An isoleucine on a strand of the target, transcription elongation factor Spt5 from candidate division MSBL1, offered a binder two holds: a backbone to pair with and a hydrophobic side chain to cover.

Target sequence: MGEEPESKIFAIRTVINREREVAELIEDQNDYKDLSLKAILVSPRTSGYVYAEATSEAEILRATEDVKLVKDVIEKPASREDLEKILNPRPPVADVSYGDTVEIINGEFKGERGKVANISHSEEEVTVRMKTTAVSFSTTVGMDEVKPVEGNRA

Starting minibinder, 69 residues: GSNIFEILGKRFEVEKIKLNERFPLPKGGYIKIIPLKNGRYLFIINLDDNKPDELIYVYIFKKDVPGLN

Predicted starting complex, target first:
Amino acid sequence: MGEEPESKIFAIRTVINREREVAELIEDQNDYKDLSLKAILVSPRTSGYVYAEATSEAEILRATEDVKLVKDVIEKPASREDLEKILNPRPPVADVSYGDTVEIINGEFKGERGKVANISHSEEEVTVRMKTTAVSFSTTVGMDEVKPVEGNRA
Amino acid sequence: GSNIFEILGKRFEVEKIKLNERFPLPKGGYIKIIPLKNGRYLFIINLDDNKPDELIYVYIFKKDVPGLN
Repeated sequence: MGEEPESKIFAIRTVINREREVAELIEDQNDYKDLSLKAILVSPRTSGYVYAEATSEAEILRATEDVKLVKDVIEKPASREDLEKILNPRPPVADVSYGDTVEIINGEFKGERGKVANISHSEEEVTVRMKTTAVSFSTTVGMDEVKPVEGNRA
Repeated sequence: GSNIFEILGKRFEVEKIKLNERFPLPKGGYIKIIPLKNGRYLFIINLDDNKPDELIYVYIFKKDVPGLN
């Protein structure tokens, strides 16, 4: 018994807003050509792309070669980190919540601390409210530009 | 007991499965399982009750899905 190859997930670039149609056409090709694709994923967070699980890129190429709505197959397999973002409702950044004290780690306010006043998952941004003197102000930074400060947990 | 689906490395736990019905997820959202021709399945996944139009579609070609045969 030889080794069994691990499956990989490949990104398939499509005509935008036609991702479900492409997924169904690839399903048809998989059946018609007797291929061994394992899954196809379509997500609203990745417009213009469809993801397919297969043991080799060759199967993806066979499944897509006759699908005119496919623009390209990305040779480098998708990372698990990228795919977890699609299947996980949490942001891809540090585990912060409203009211948490965070430290800004990039930009003009690097090193400053404040409280999370707003979280925008759609824009992947956090609004941090800071008091630097007698004046408070807020700044909006990327979720990857803050880190939680020790002592936030009860 | 419960049925566990693993889709692209992420586990989803569902207490019972009926085709074409929404099964709520613990942190909000749902899974709906639609049978396709040739014994395959389409999983429709919503991850956020506040974003009902954000749907993930997963076409499964693997062998039997646990609990559905």

All structures were computed, and every effect on binding was judged from a modelled interface rather than measured.

That isoleucine, I40, and its target neighbours V42 and K38 formed backbone hydrogen bonds with binder Y59, Y57 and F61, respectively, along and just beyond the binder's fourth strand. The binder's helix rested against target I9, L41 and L87.

## Candidate 1: F61L

Binder loop residue F61 lay against target E27 and L37 through I40. In silico, F61L raised affinity and became the running best. Leucine kept the backbone bond and traded target A39 for N30, while binder Y59 gained a hydrogen bond to target R20. A smaller hydrophobic side chain may have fitted more comfortably.

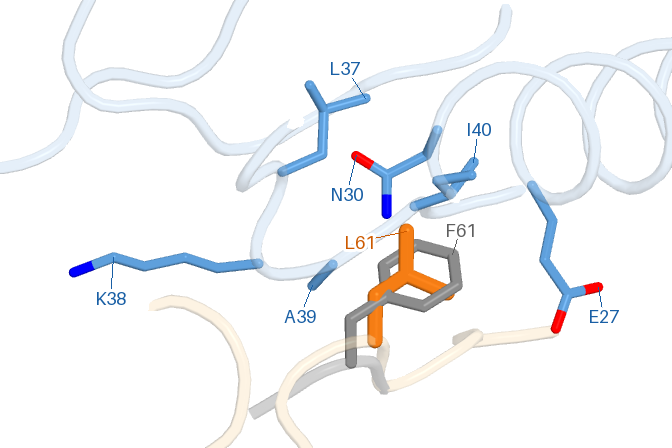
F61L beside target E27, N30 and L37 through I40, with the old side chain gray, the new orange and target residues blue. Each close-up shows one of several predicted models, with close polar atoms joined by dashes; the description keeps to bonds found in a majority of the models.

## Candidate 2: E54R and L55K

In the loop before the fourth strand, binder E54 formed a salt bridge with target R90, and L55 grazed target V42 and P44. Together, E54R and L55K were expected to lower affinity sharply and were dropped. The binder could not be placed reliably. Repulsion near target R90 was plausible, but neither substitution could be singled out.

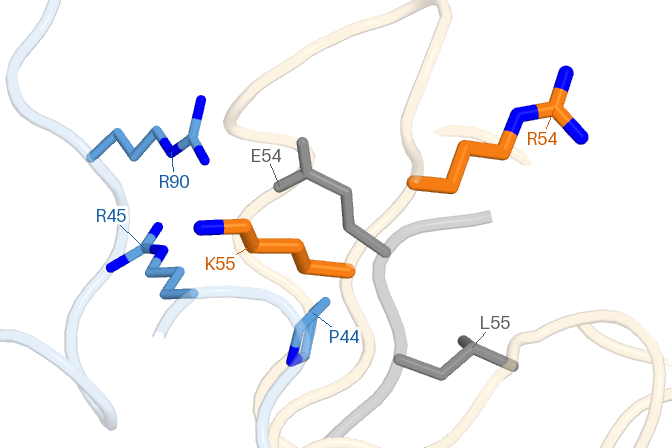
E54R and L55K overlaid on the earlier pose, near target P44, R45 and R90.

## Candidate 3: I17V and L36E

Binder loop residue I17 had no lasting target contact, and second-strand L36 brushed target E27. With I17V and L36E, predicted binding appeared enhanced, and both joined the running best. The contacts did not explain this: valine remained off the interface, and glutamate put a like charge beside target E27.

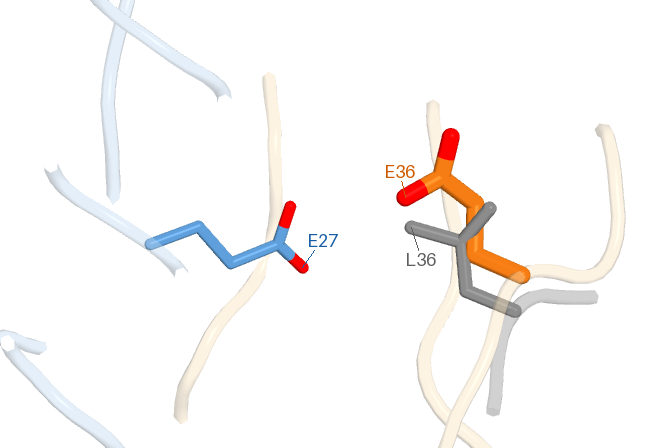
L36E beside target E27.

## Candidate 4: I56M and L61V

Binder I56, on the fourth strand, touched target S43 and L87, while L61 filled the patch around target L37. The predicted affinity class for I56M with L61V was unaltered, so neither was kept. Methionine added target L41 and I86, and valine lost target N30 and I40, changes that may have cancelled.

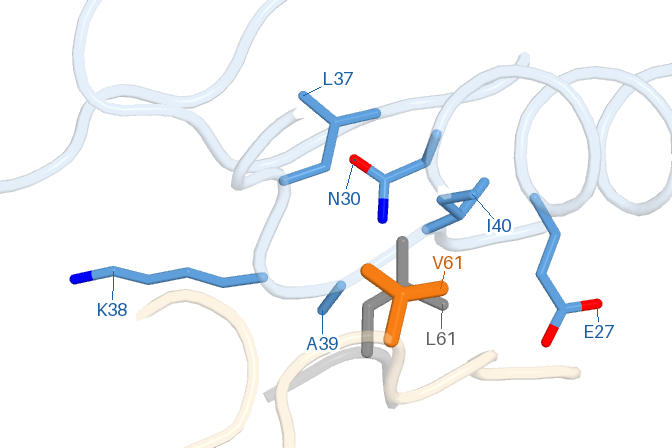
L61V beside target E27, N30 and L37 through I40.

## Candidate 5: K62E

Binder loop residue K62 skimmed target L37 and K38. In silico, K62E left affinity about the same and was set aside. Glutamate leaned on target K38 without forming a salt bridge, perhaps why the complementary charge added little.

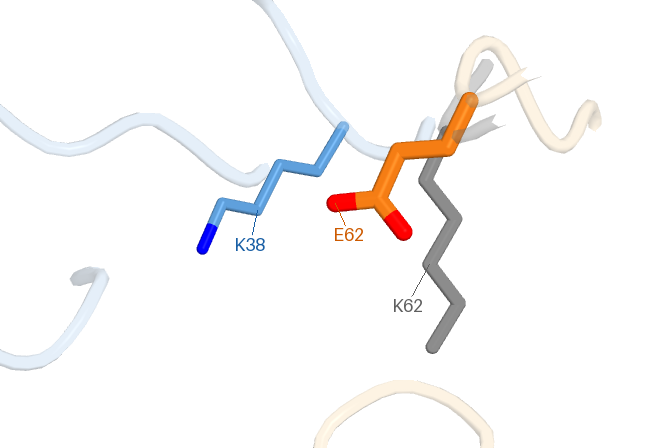
K62E beside target K38.

## Candidate 6: G1Q and Y57F

The binder's terminal G1 had no consistent partner, while Y57 lay against target R20. G1Q and Y57F were expected to leave affinity intact and were not retained. Glutamine stayed free, and phenylalanine preserved the packing and backbone bond, suggesting that the hydroxyl was dispensable.

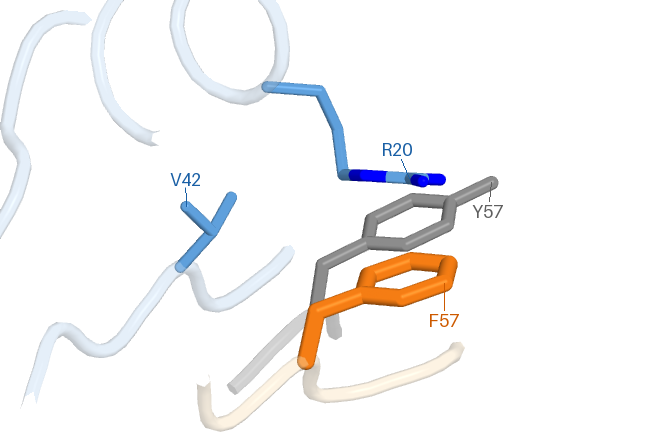
Y57F beside target R20 and V42.

## Candidate 7: E54L

In the running best, binder E54 rested on target P44. In the presence of E54L, predicted binding appeared greatly diminished, and glutamate stayed. Leucine still reached the proline, but the pose shifted: binder N3 and I4 gained contacts, while L8 and K10 lost their hold on target I9, L41 and L87. A hydrophobic side chain may have suited this loop poorly.

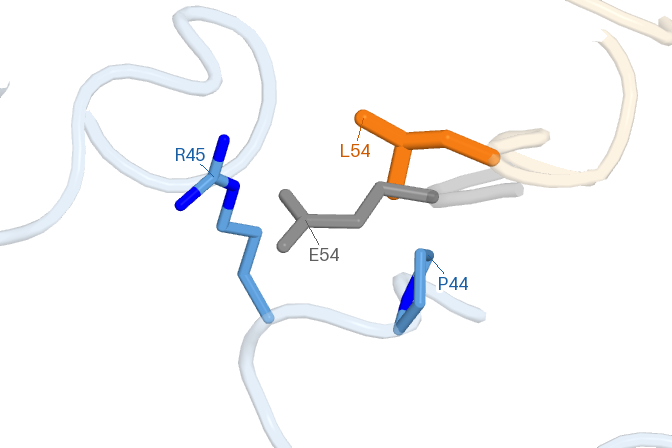
E54L beside target P44 and R45.

## Candidate 8: L47Y and I60K

Binder loop residue L47 nestled against target L87, N88 and P89, and fourth-strand I60 just reached target K38 and A39. The predicted affinity class for L47Y with I60K was severely compromised, and both were discarded. No dependable pose emerged. Crowding by tyrosine or repulsion between lysine and target K38 could have been responsible.

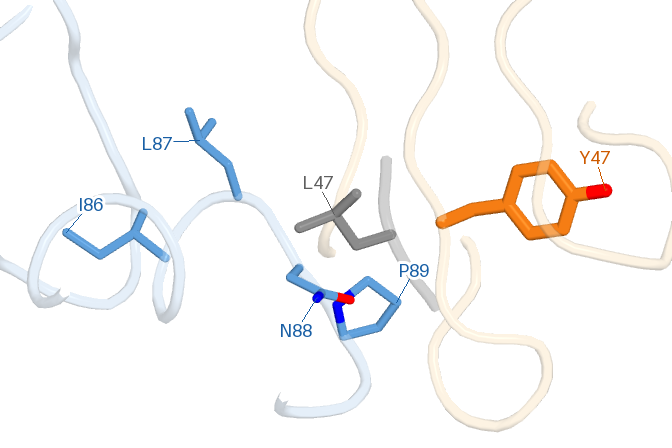
L47Y overlaid on the earlier pose, near target I86 through P89.

## Candidate 9: N3I and R40K

Binder helix residue N3 lacked a stable contact, whereas third-strand R40 formed salt bridges with target E27 and D31. In silico, N3I with R40K made little difference to affinity, and the running best stood. Isoleucine found no partner, and lysine kept both bridges, so either positive side chain seemed adequate.

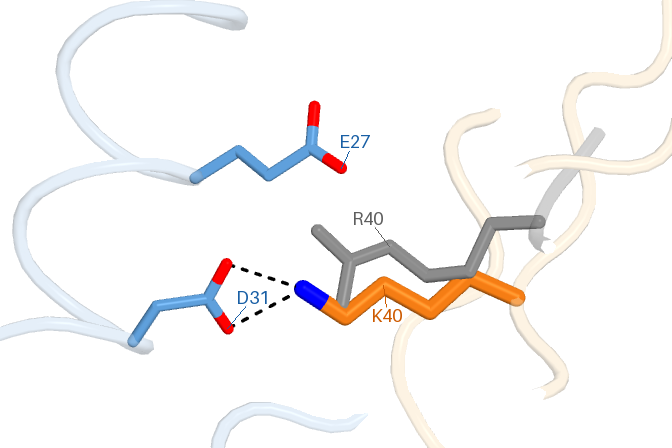
R40K beside target E27 and D31.

## Candidate 10: E36L

Binder E36 sat near the similarly charged target E27. The reversal E36L was expected to leave affinity intact and was not adopted. Leucine again brushed that glutamate, and binder Y57 gained a hydrogen bond to target R20. This pointed to I17V as the likelier source of candidate 3's gain, though no contact showed how.

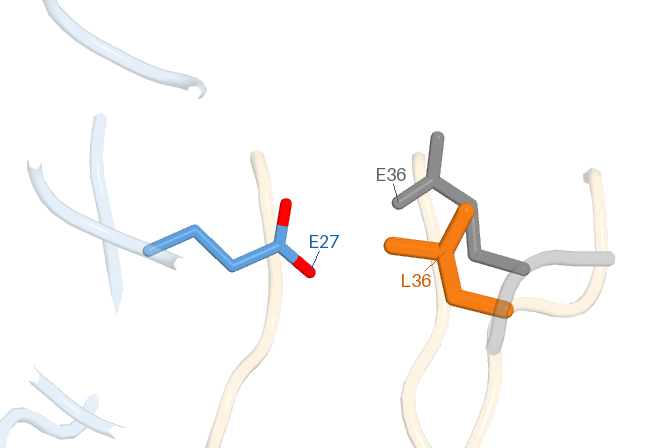
E36L beside target E27.

## Candidate 11: N50D and K62E

Binder loop residue N50 made no regular contact, and K62 lightly touched target L37 and K38. With N50D and K62E, predicted binding appeared unaffected, and neither went forward. Aspartate stayed unengaged and glutamate again met target K38. Binder K37 lost a salt bridge to target D28, with no evident net cost.

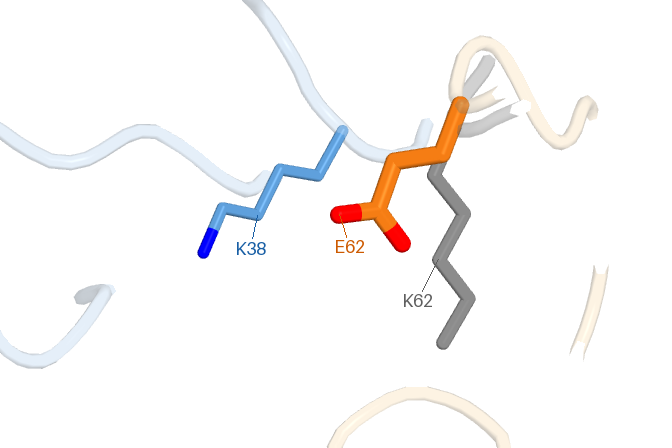
K62E beside target K38.

## Candidate 12: K10F

On the binder's helix, K10 lay against target L87 and N88. The predicted affinity class for K10F was unaltered, so lysine remained. The ring covered target L83, E84 and L87, but binder L47 and E54 let go of target N88 and P44, possibly offsetting the new hydrophobic packing.

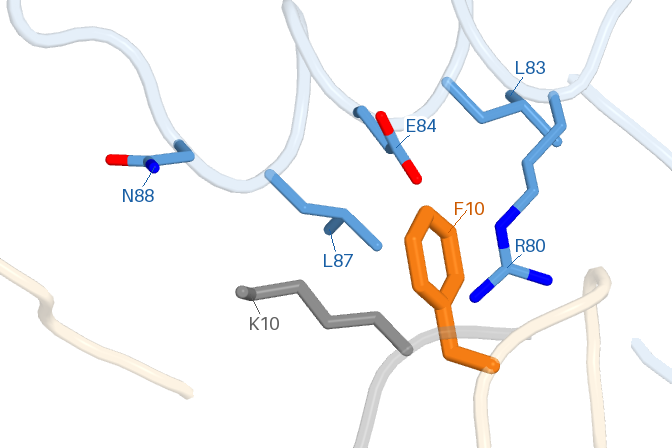
K10F beside target R80, L83, E84, L87 and N88.

## Candidate 13: G9K and K62L

Binder helix residue G9 grazed target R80 and E84, as K62 did target L37 and K38. In silico, G9K with K62L raised affinity greatly, giving a new running best.

The new lysine had no lasting contact, while leucine settled on target K38. Binder G1, S2 and N3 gained hydrogen bonds to target K38, E53 and S7, respectively, as binder L8 left target I9 and L41, and binder K10 left target L87. Lysine may have steadied the helix, and leucine may have suited the aliphatic stem of target K38, but neither was tested alone.

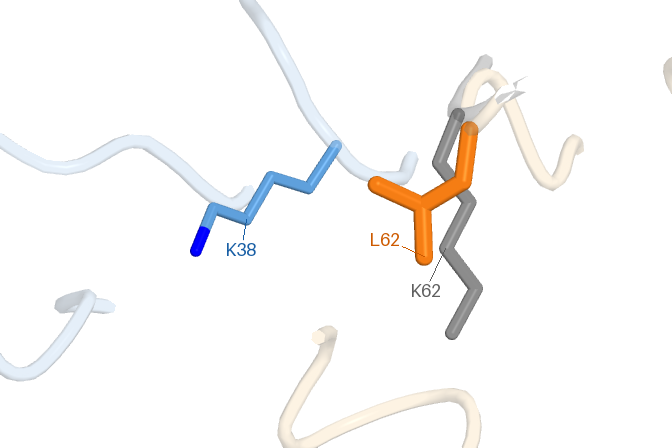
K62L beside target K38.

## Candidate 14: Y59F and L61G

Binder Y59 hydrogen-bonded to target R20 and E24 and touched A23 and I40, while L61 covered target E27, L37, K38 and I40. Y59F with L61G was expected to lower affinity and was rejected. The backbone bonds survived, but the hydroxyl's bonds and the leucine's packing vanished, and binder L62 left target K38. Any of these losses could have outweighed new contacts by binder R40 and I60.

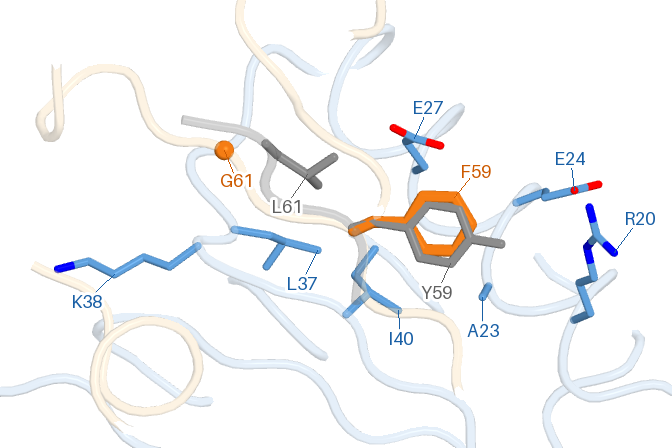
Y59F and L61G beside target R20, A23, E24, E27, L37, K38 and I40.

## Candidate 15: I4M

Binder helix residue I4 now sat against target I9, A39 and E53. In the presence of I4M, predicted binding appeared unaffected, and isoleucine stayed. Methionine kept a backbone hydrogen bond to target E53 and also reached I40, L41, Y51 and A52, suggesting that isoleucine already supplied enough hydrophobic bulk.

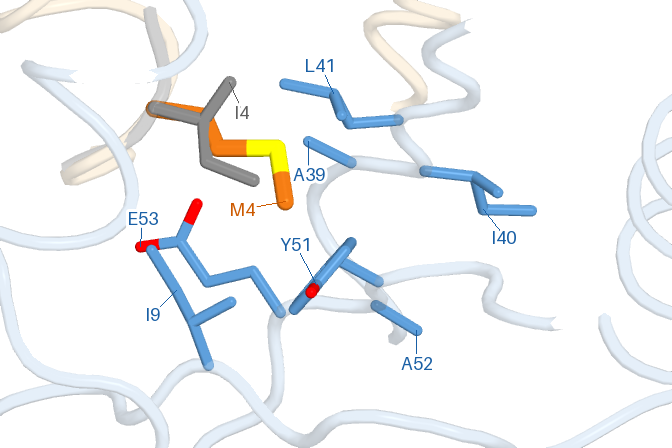
I4M beside target I9, A39 through L41, and Y51 through E53.

## Candidate 16: E54S and L55I

Binder E54 leaned on target P44, and L55 skimmed target V42 and P44. The predicted affinity class for E54S with L55I was unaltered, and the running best held. Both new residues touched only lightly, and binder R11 lost its hydrogen bond to target N88. Set against E54L, this suggested that polarity mattered more at binder position 54 than negative charge.

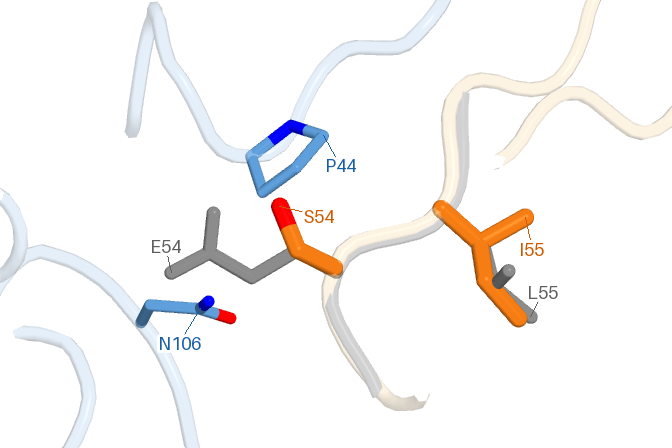
E54S and L55I near target P44 and N106, with the old binder overlaid on the new pose.

## Candidate 17: I4R and R11I

On the binder's helix, I4 covered target I9, A39 and E53, while R11 hydrogen-bonded to target N88 and touched P89. In silico, I4R with R11I lowered affinity steeply, and both were dropped. The new arginine scarcely reached target E53, the isoleucine had no partner, and the binder's first three residues lost hydrogen bonds, although binder F5 and I56 gained contacts. A charge on a largely hydrophobic patch may have dislodged the helix, but R11I could also have contributed.

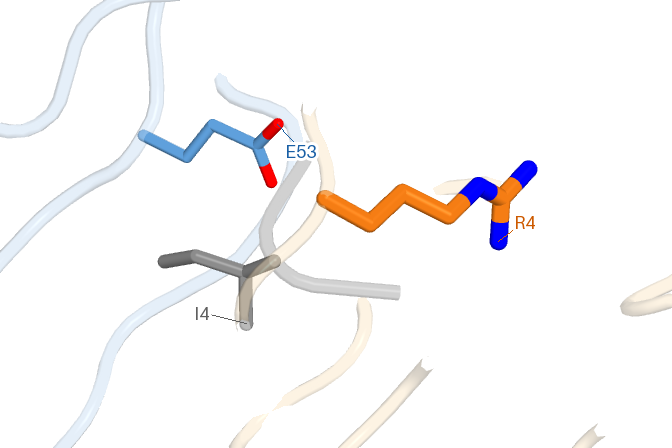
I4R near target E53, with the old binder overlaid on the new pose.

## The overall best

Candidate 13, carrying G9K, I17V, L36E, F61L and K62L, ranked highest. Its interface was confidently modelled, and its predicted binding was far better than that of the start.

Final sequence: GSNIFEILKKRFEVEKVKLNERFPLPKGGYIKIIPEKNGRYLFIINLDDNKPDELIYVYILLKDVPGLN

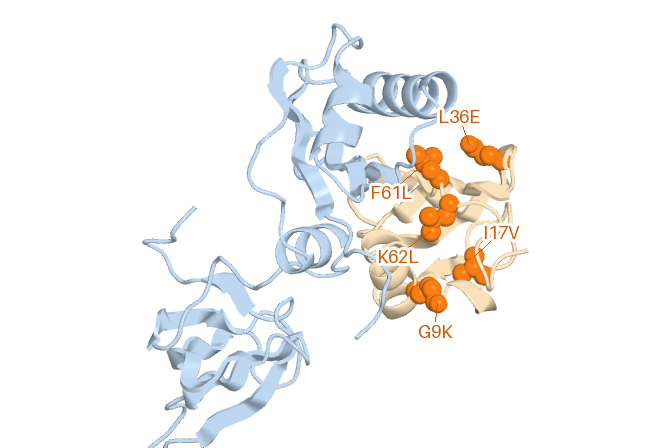
The final complex, with the target pale blue, the binder pale orange and side chains that differ from the start as orange spheres.

## What the target wanted

The predictions favored binder positions 57, 59 and 61 pairing by backbone with target V42, I40 and K38. Either aromatic residue tried served at 57, and leucine outperformed phenylalanine at 61. Tyrosine at 59 reached target R20 and E24.

Around this strand, favored binders had hydrophobic side chains at 4, 47 and 56, a positive charge at 40 facing target E27 and D31, and glutamate or serine at 54. They benefited from lysine at 9 together with leucine at 62, and probably from valine at 17. The predictions argued against leucine at 54 and against the pairs E54R with L55K, L47Y with I60K, I4R with R11I, and Y59F with L61G.